Biochemist: The target is a bacterial GIY-YIG nuclease family protein: MRNASPGEVGAALAALWRHAAKSIPDWLPMHHVPWLPLVYAVAARFQAAKRGRRNIYLVRLDYGDREPGLQGLYVGMTAYPPAQRFDQHRAGIRASGSVLKRGQELLLGPVLHLQHIAQADAVRIERDLALALADAGLRVEGGH

The starting design is a 94-residue minibinder: MERFKELVKKVKERLEKGEMTAEDMEKAIEEIERTYKEEAGENEIPEISVLIFAFKNAGEFFIELSGDPANAKRVKQTAKLLAATLSAIEEFLQ

Predicted structure:
């Protein structure tokens, strides 16, 4: 009941995208990559036990230097708004080398339900989500 | 489901008019979750449940941003996202 299928999550977010297209903040992109439904399905398995001030975020990584079209994901956790944290990475402030070198865009859509969660949950989810995404066959950085 | 539909419409109108305070948002999140749970019972629509959870999370973000006047632009952008989330919910109520 509370765990929607990848298709149901996709339909919900497609509806949101249709209504928000002119109003979506530039820090919340929600479209585009063929592997995105898989990311939604994996992330939907995770839930926080308690609310709090931590945010889980994803960044799309470009590995085009190794192979044309090759992409990956970075999994991170922050007390900042994710858009602000992504800006910090791009400015080299306490940056992950992979996000600094390869970070293309923030992908919050799959992890909207993992915003404003307790620190203990965020630490666990950051690690376990990265592992689950890697197990699903995606190229994953972060999670630590 | 008529109460939930009316509640969604009211909150969306207030968001579109820029009339929501942080306190108003806190109450709206609680009312939306409670009213849907009560009126749907066993007949929850998964897509609506996803969108209510998205609304709650973006609403909590709205509340945090509202605590600092420097965030006024982000508060306005987040209110638009919240209103769009409610419009998406309305699609699944048709």
């Amino acid at each position: 009941m509370r765990n929607a299928s990848p298709g149901e999550v996709g339909a919900a977010l497609a509806a949101l995208w249709r209504h928000a297209a002119k109003s979506i903040p530039d820090w919340l992109p929600m479209h585009h990559v063929p592997w995105l439904p898989l990311v939604y399905a994996v992330a939907a398995r995770f839930q926080a036990a308690k609310r709090g001030r931590r945010n889980i975020y994803l960044v799309r990584l470009d590995y085009g230097d190794r192979e044309p079209g090759l992409q990956g994901l970075y999994v991170g956790m922050t007390a900042y708004p994710p858009a602000q944290r992504f800006d910090q990475h791009r400015a080299g402030i306490r940056a992950s080398g992979s996000v600094l070198k390869r970070g293309q865009e923030l992908l919050l859509g799959p992890v909207l339900h993992l915003q404003h969660i307790a620190q203990a949950d965020a630490v666990r989810i950051e690690r376990d989500l990265a592992l689950a995404l890697a197990d699903a066959g995606l190229r994953v950085e972060g999670g630590h | 489901m008529e109460r939930f539909k009316e509640l969604v419409k009211k909150v969306k109108e207030r968001l579109e008019k820029g009339e929501m305070t942080a306190e108003d948002m806190e109450k709206a999140i609680e009312e939306i979750e409670r009213t849907y749970k009560e009126e749907a019972g066993e007949n929850e629509i998964p897509e609506i449940s996803v969108l209510i959870f998205a609304f709650k999370n973006a609403g909590e973000f709205f509340i945090e941003l509202s605590g600092d006047p420097a965030n006024a632009k982000r508060v306005k952008q987040t209110a638009k996202l919240l209103a769009a989330t409610l419009s998406a919910i309305e699609e699944f109520l048709q």

How does it sit on the target?

Structural biologist: The structures and binding changes here are all computed, not measured at the bench. The binder docks through helices 3 and 4. Helix 3 runs from the target's Glu8, Val9 and Ala12 toward its loop residues His113, His116 and Trp27. Helix 4 follows the target helix bearing Ala15, Leu16 and His19, and the binder's Glu91 forms a salt bridge with target Arg18. We compare each variant with the working design, meaning the best so far.

Biochemist: What does A88H do in helix 4?

Structural biologist: It is predicted to weaken binding sharply. Ala88 fits against the target's Ala15 and Leu16, whereas the histidine variant has no reliable docking arrangement. A spot that suits a methyl group probably lacks room for a polar ring.

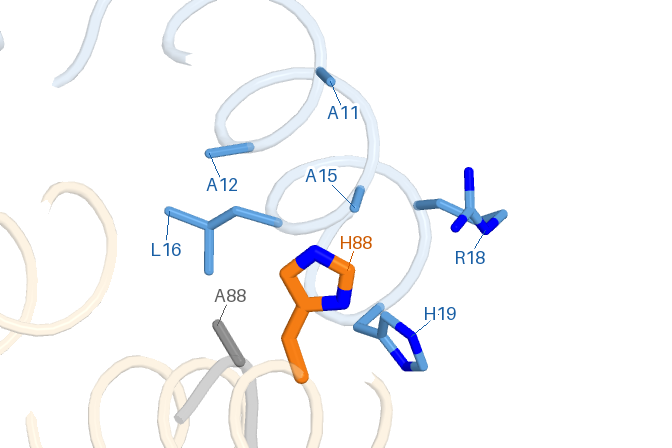
The A88H swap, with the old side chain gray, the new one orange and target residues, including Ala15 and Leu16, blue. Throughout, dashed lines are the polar contacts of just the one model drawn; a bond that most other predictions lack is treated as absent in the text.

Biochemist: And E47V/N57K, both in helix 3?

Structural biologist: The pair is predicted to impair binding. Glu47 lies against target Ala12 and the like-charged Glu8, while Asn57 meets target His113. Valine should remove that repulsion, but the variant's placement is too uncertain to read new contacts, and neither swap can be blamed individually.

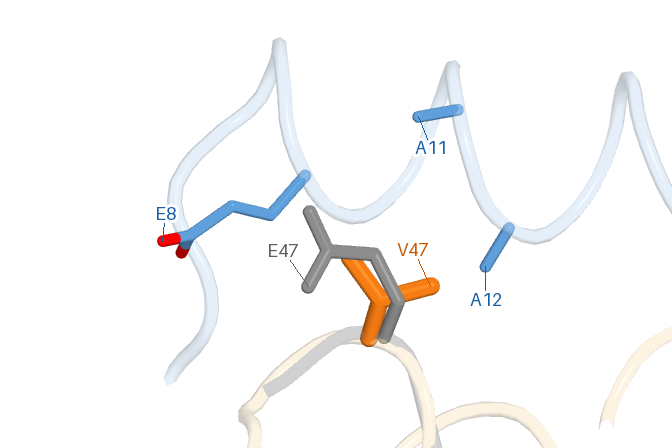
E47V near target Glu8 and Ala12, with the variant overlaid on the earlier design's pose.

Biochemist: What about E47G/E64K?

Structural biologist: This variant is also predicted to weaken binding. Gly47 only grazes target Glu8 and Ala12, and Lys64 loses the hydrogen bond and packing that Glu64 has with target His116. The binder's Glu91 and Phe92 give up some packing too. Glycine may also loosen helix 3, though the two effects can't be separated.

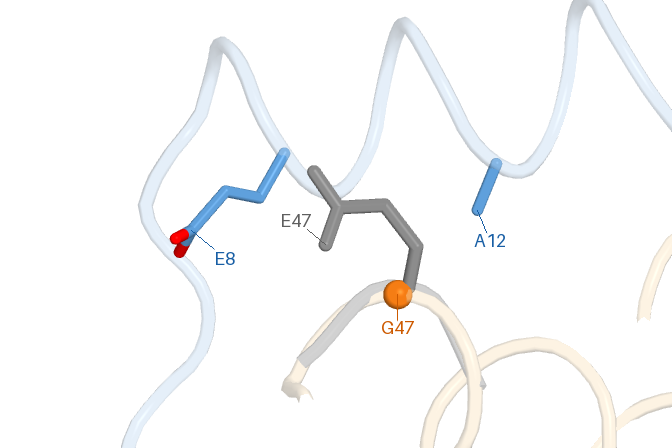
E47G beside target Glu8 and Ala12, with the old binder overlaid on the new pose.

Biochemist: How does K80N fare?

Structural biologist: Predicted binding is essentially unchanged. Lysine and asparagine alike only brush target Ser23 from helix 4, so there seems little to gain or lose.

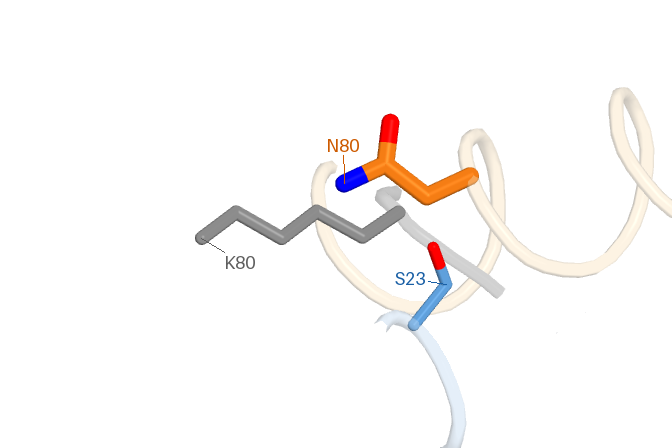
K80N next to target Ser23.

Biochemist: What happens with E64H?

Structural biologist: It is predicted to leave binding about the same. His64 has no lasting partner in place of target His116. Meanwhile, at target Trp27, the binder gains packing from Leu81 and loses a hydrogen bond from Gln77. Those changes may offset one another, and Glu64 stays.

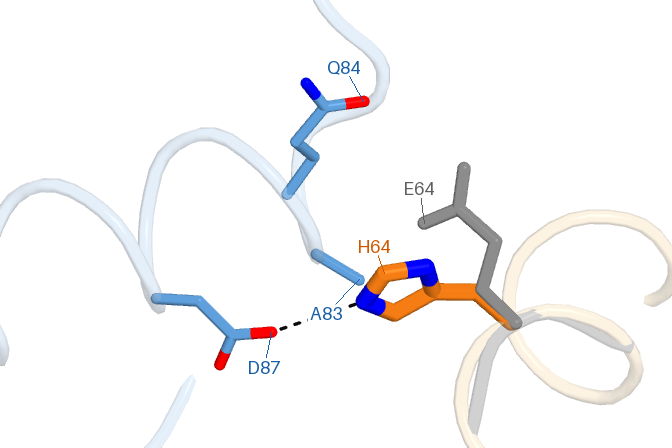
E64H with target Ala83, Gln84 and Asp87, the old binder superimposed on the new pose.

Biochemist: And A84G, in helix 4?

Structural biologist: No real change in binding is predicted. Ala84 rests on target His19 and Ala20, which glycine hardly reaches, and the binder's Glu91 stops packing against that histidine. The methyl group appears dispensable.

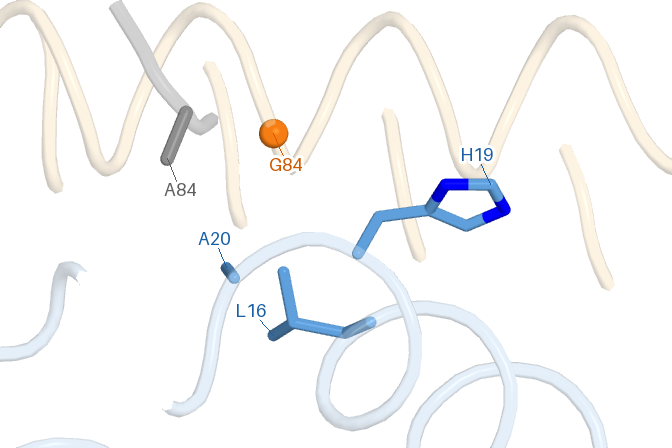
A84G facing target Leu16, His19 and Ala20.

Biochemist: What does A54I do in helix 3?

Structural biologist: It is predicted to strengthen binding greatly. Ala54 makes no consistent contact, but isoleucine reaches the target's Leu16 and Tyr40. The larger hydrophobic side chain probably fills a gap and shields nonpolar surface from water. This variant becomes the working design.

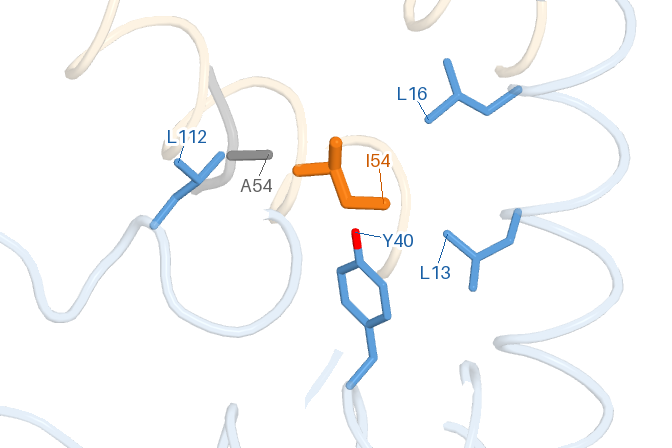
A54I among target Leu13, Leu16, Tyr40 and Leu112.

Biochemist: How about G67K?

Structural biologist: Predicted binding holds level, so Gly67 stays. Neither residue engages the target from this part of helix 3. The binder's Phe61 picks up target Gln115 and His116 while Glu64 loses its hydrogen bond to the latter, apparently an even trade.

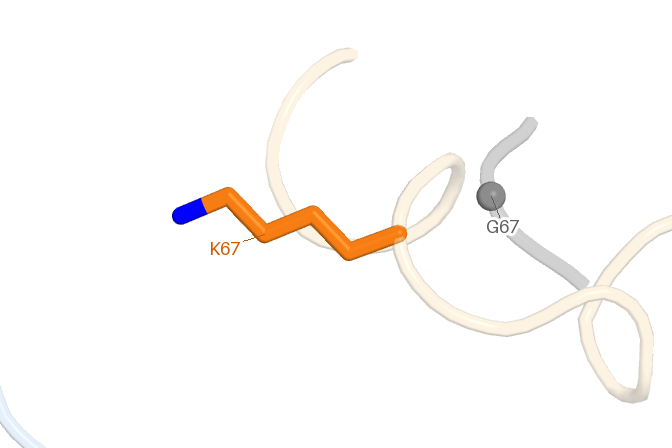
G67K, with no target residue near enough to draw.

Biochemist: And F61L, in the same helix?

Structural biologist: That swap is predicted to improve binding, and it joins Ile54 in the working design. Both side chains lie against target Trp27, so the contacts don't explain the gain. The smaller leucine may simply fit beside that loop more comfortably than a rigid ring.

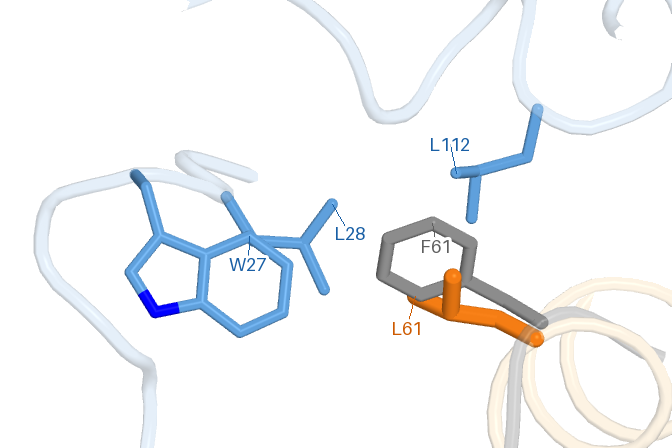
F61L near target Trp27, Leu28 and Leu112.

Biochemist: What comes of A58T?

Structural biologist: It is predicted to impair binding severely. Ala58, in helix 3, just skims target Leu112, and with threonine the binder can't be placed with confidence. A branched, polar side chain may be awkward in these particular surroundings, but there are no contacts to confirm that.

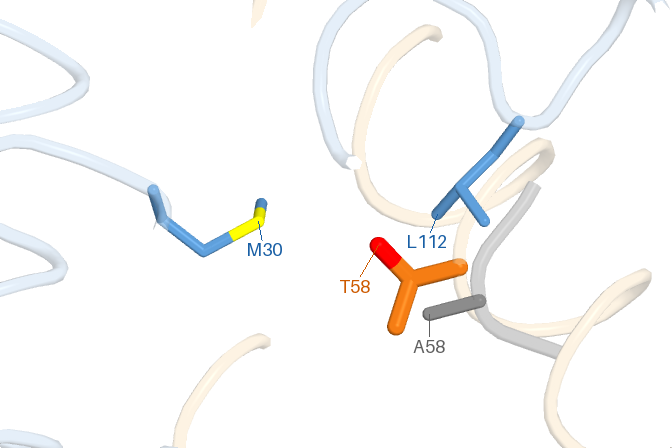
A58T near target Met30 and Leu112, with the variant superimposed on the earlier design's pose.

Biochemist: And A58T/T85I?

Structural biologist: Together they are predicted to strengthen binding, and both enter the working design. Thr58 only skims target Leu112. In helix 4, Ile85 settles against target Leu16, which Thr85 scarcely reaches, while the binder's Leu81 eases off that leucine. Since A58T alone fares badly on the same background, the rescue points to Ile85, plausibly because a hydrocarbon suits leucine better than a hydroxyl does. Whether Thr58 adds anything is unknown.

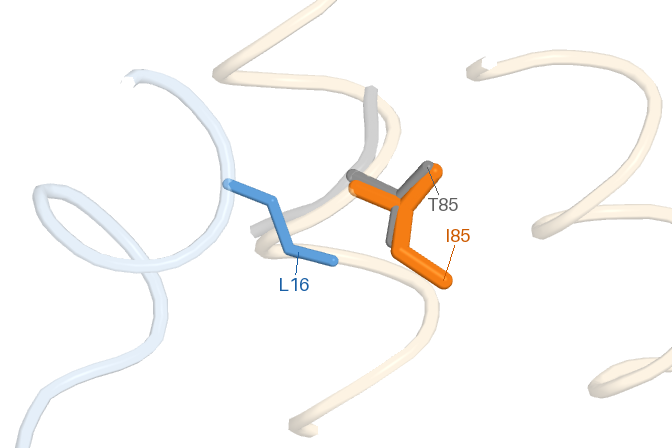
T85I beside target Leu16.

Biochemist: What does A84Y do?

Structural biologist: Binding is expected to stay much the same. Tyrosine keeps alanine's contacts with target His19 and Ala20 and adds Ser23, so extra contact need not bring a benefit. With glycine also tolerated earlier, this position seems indifferent to size. Ala84 remains.

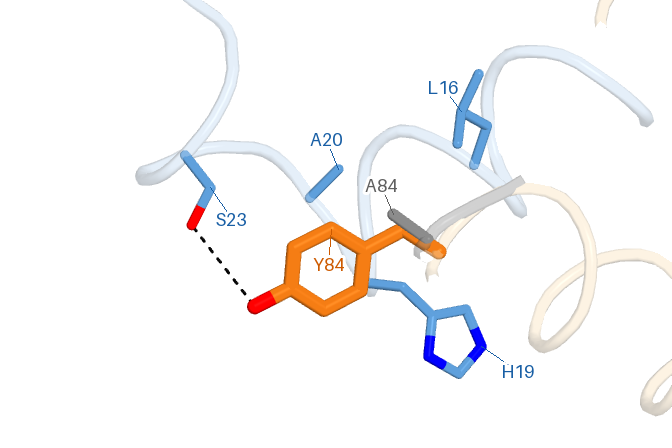
A84Y alongside target His19, Ala20 and Ser23.

Biochemist: How about F92I, near the end of helix 4?

Structural biologist: The predicted effect on binding is negligible. Phe92 covers target Ala12 and Ala15, while isoleucine only grazes the latter. The binder's Glu47, however, gains contact with target Ala11 and escapes the like charge of Glu8, which may compensate. Phe92 is kept.

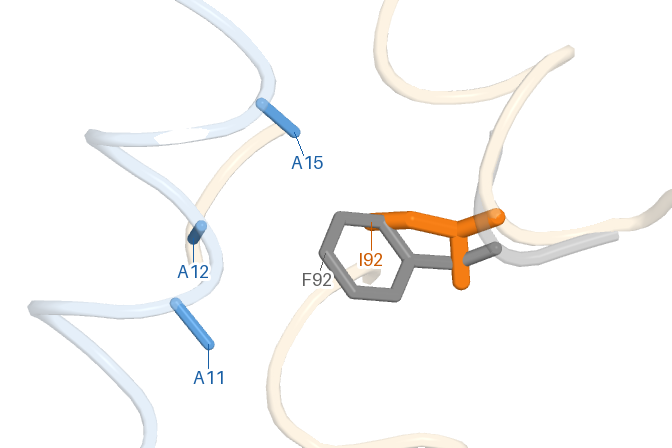
F92I near target Ala11, Ala12 and Ala15.

Biochemist: What happens with L61D/L81V?

Structural biologist: This variant is predicted to weaken binding greatly. In the working design, Leu61 nestles against target Trp27 and Leu28, and aspartate holds neither. Val81 does pack against target Pro25 and Leu28, which Leu81 only brushes, but the binder's Ile54 loses target Tyr40 and its Glu64 loses target His116. A charge facing a hydrophobic patch is the likelier cause, although neither swap appears alone.

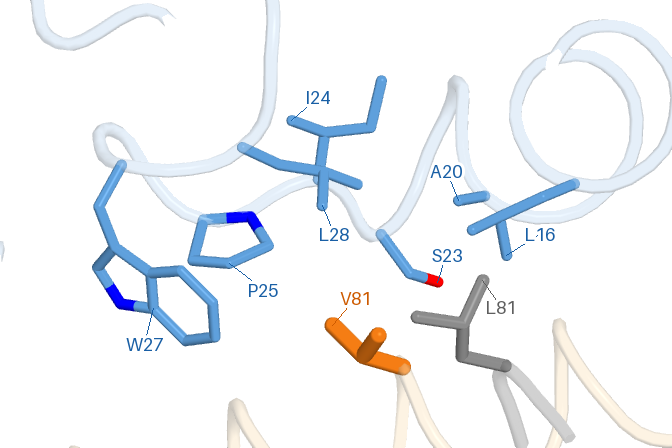
L81V amid target residues including Pro25, Trp27 and Leu28.

Biochemist: And K37E/S87T?

Structural biologist: The combination is predicted to impair binding heavily. Position 37, in helix 2, has no stable target contact before or after, and Thr87 meets target His19 just as serine does. Yet the binder shifts, losing the packing of Gln77 on target Trp27 and of Ala88 on target Leu16. The local contacts don't reveal which swap is responsible.

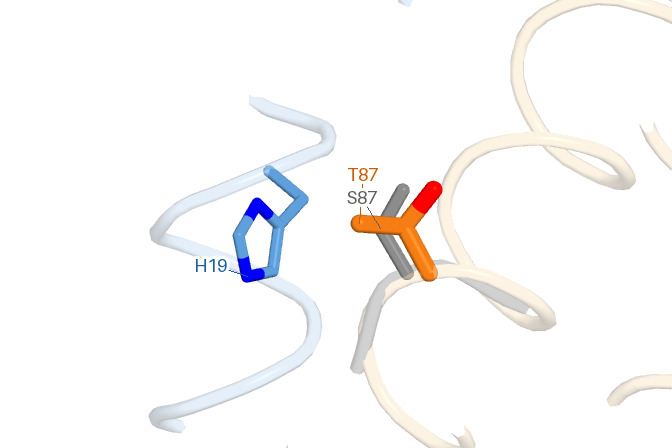
S87T next to target His19.

Biochemist: How does N57M fare?

Structural biologist: It is predicted to weaken binding by a wide margin. Methionine keeps asparagine's contact with target His113 and adds Leu112, but the binder's Ala88 comes off target Leu16. A longer side chain here may disturb the seating of helix 4. The earlier variant containing Lys57 fits a preference for something short, without proving it.

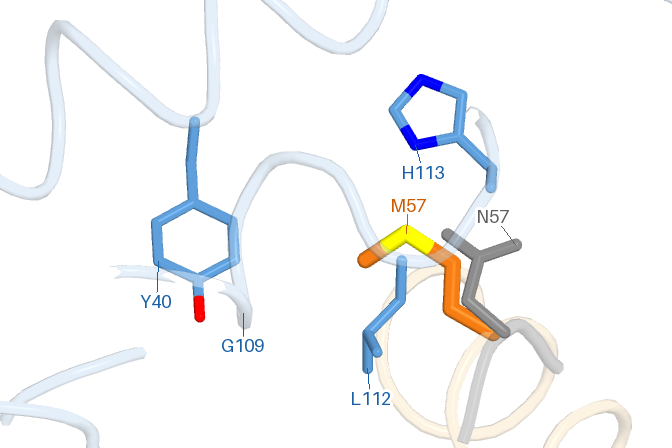
N57M among target Tyr40, Gly109, Leu112 and His113.

Biochemist: What about F53M, in helix 3?

Structural biologist: Methionine there is predicted to impair binding. In the working design, Phe53 spans target Met1, Ala44 and His113. The replacement holds only the first, and the binder's Ala88 again loses target Leu16. A flexible chain seems unable to stand in for the broad ring.

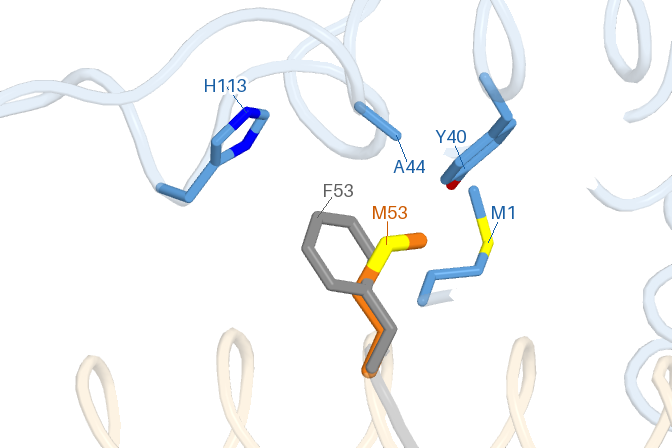
F53M with target Met1, Tyr40, Ala44 and His113.

Biochemist: And F53Q?

Structural biologist: That one is predicted to weaken binding drastically. Glutamine trades the ring's packing for a hydrogen bond to the backbone of target His113. The binder's Ile54 and Leu61 also lose target Tyr40 and Leu28, respectively. A polar bond apparently can't repay the lost hydrophobic contact.

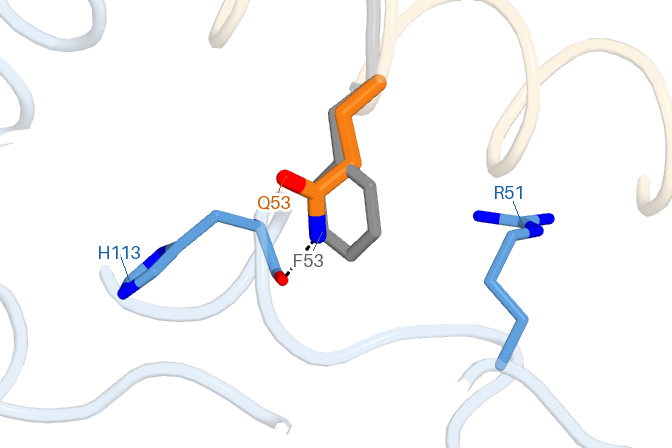
F53Q near target Arg51 and His113, with the old binder overlaid on the new pose.

Biochemist: What does I45K do?

Structural biologist: It is predicted to make no appreciable difference to binding. Position 45 lies in a binder loop where neither side chain keeps hold of the target, which probably explains the tolerance. Ile45 stays.

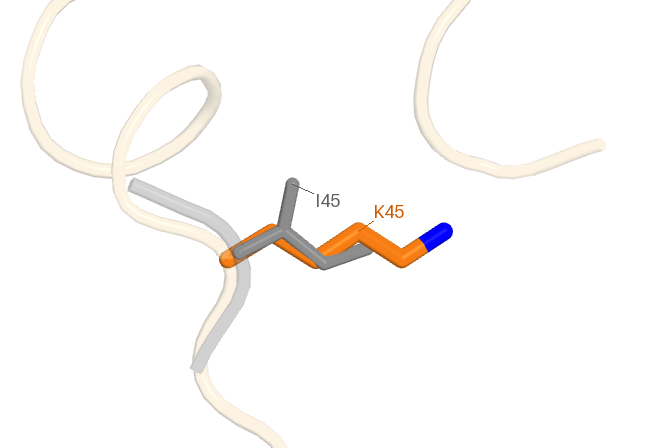
I45K, with no target residue close enough to show.

Biochemist: Which design comes out best overall?

Structural biologist: The one carrying A54I/A58T/F61L/T85I. Together these swaps are predicted to improve binding greatly over the start, and the interface is modelled with confidence. Its sequence is: MERFKELVKKVKERLEKGEMTAEDMEKAIEEIERTYKEEAGENEIPEISVLIFIFKNTGELFIELSGDPANAKRVKQTAKLLAAILSAIEEFLQ

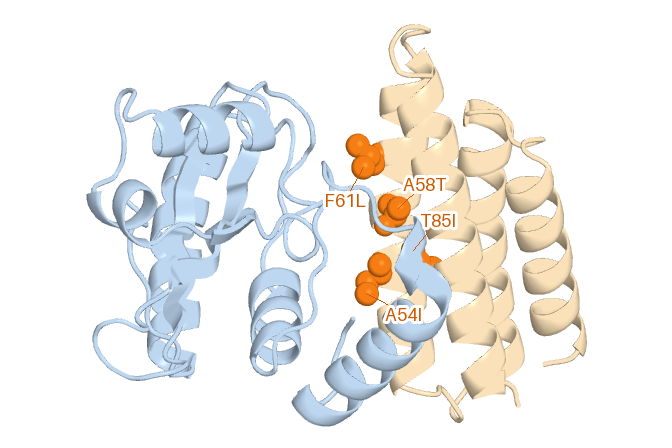
The whole final complex, with the target pale blue, the binder pale orange and side chains that differ from the start as orange spheres.

Biochemist: So what does this target want from a binder?

Structural biologist: The predictions favor well-fitted hydrophobic side chains on helices 3 and 4. Isoleucines at binder positions 54 and 85 both meet target Leu16, with the former also reaching Tyr40. Leucine at 61 suits the target's Trp27 and Leu28, and phenylalanine at 53 bridges its Met1, Ala44 and His113. Compact residues are favored at binder positions 88 and 57, namely alanine and asparagine. Around this core, the binder's Glu91, Gln77 and Glu64 make polar links to target Arg18, Trp27 and His116, respectively, though the last two links can go at little predicted cost.

The predictions argue against bulk at binder position 88, a long side chain at 57, losing the ring at 53, and Thr58 without Ile85. Charge at 61 looks unfavorable too, as does K37E/S87T, but that evidence comes only from paired swaps. Binder positions 45, 67, 80, 84 and 92 tolerate the replacements seen here. Added contact appears to help most where it fills a nonpolar gap while leaving both helices seated.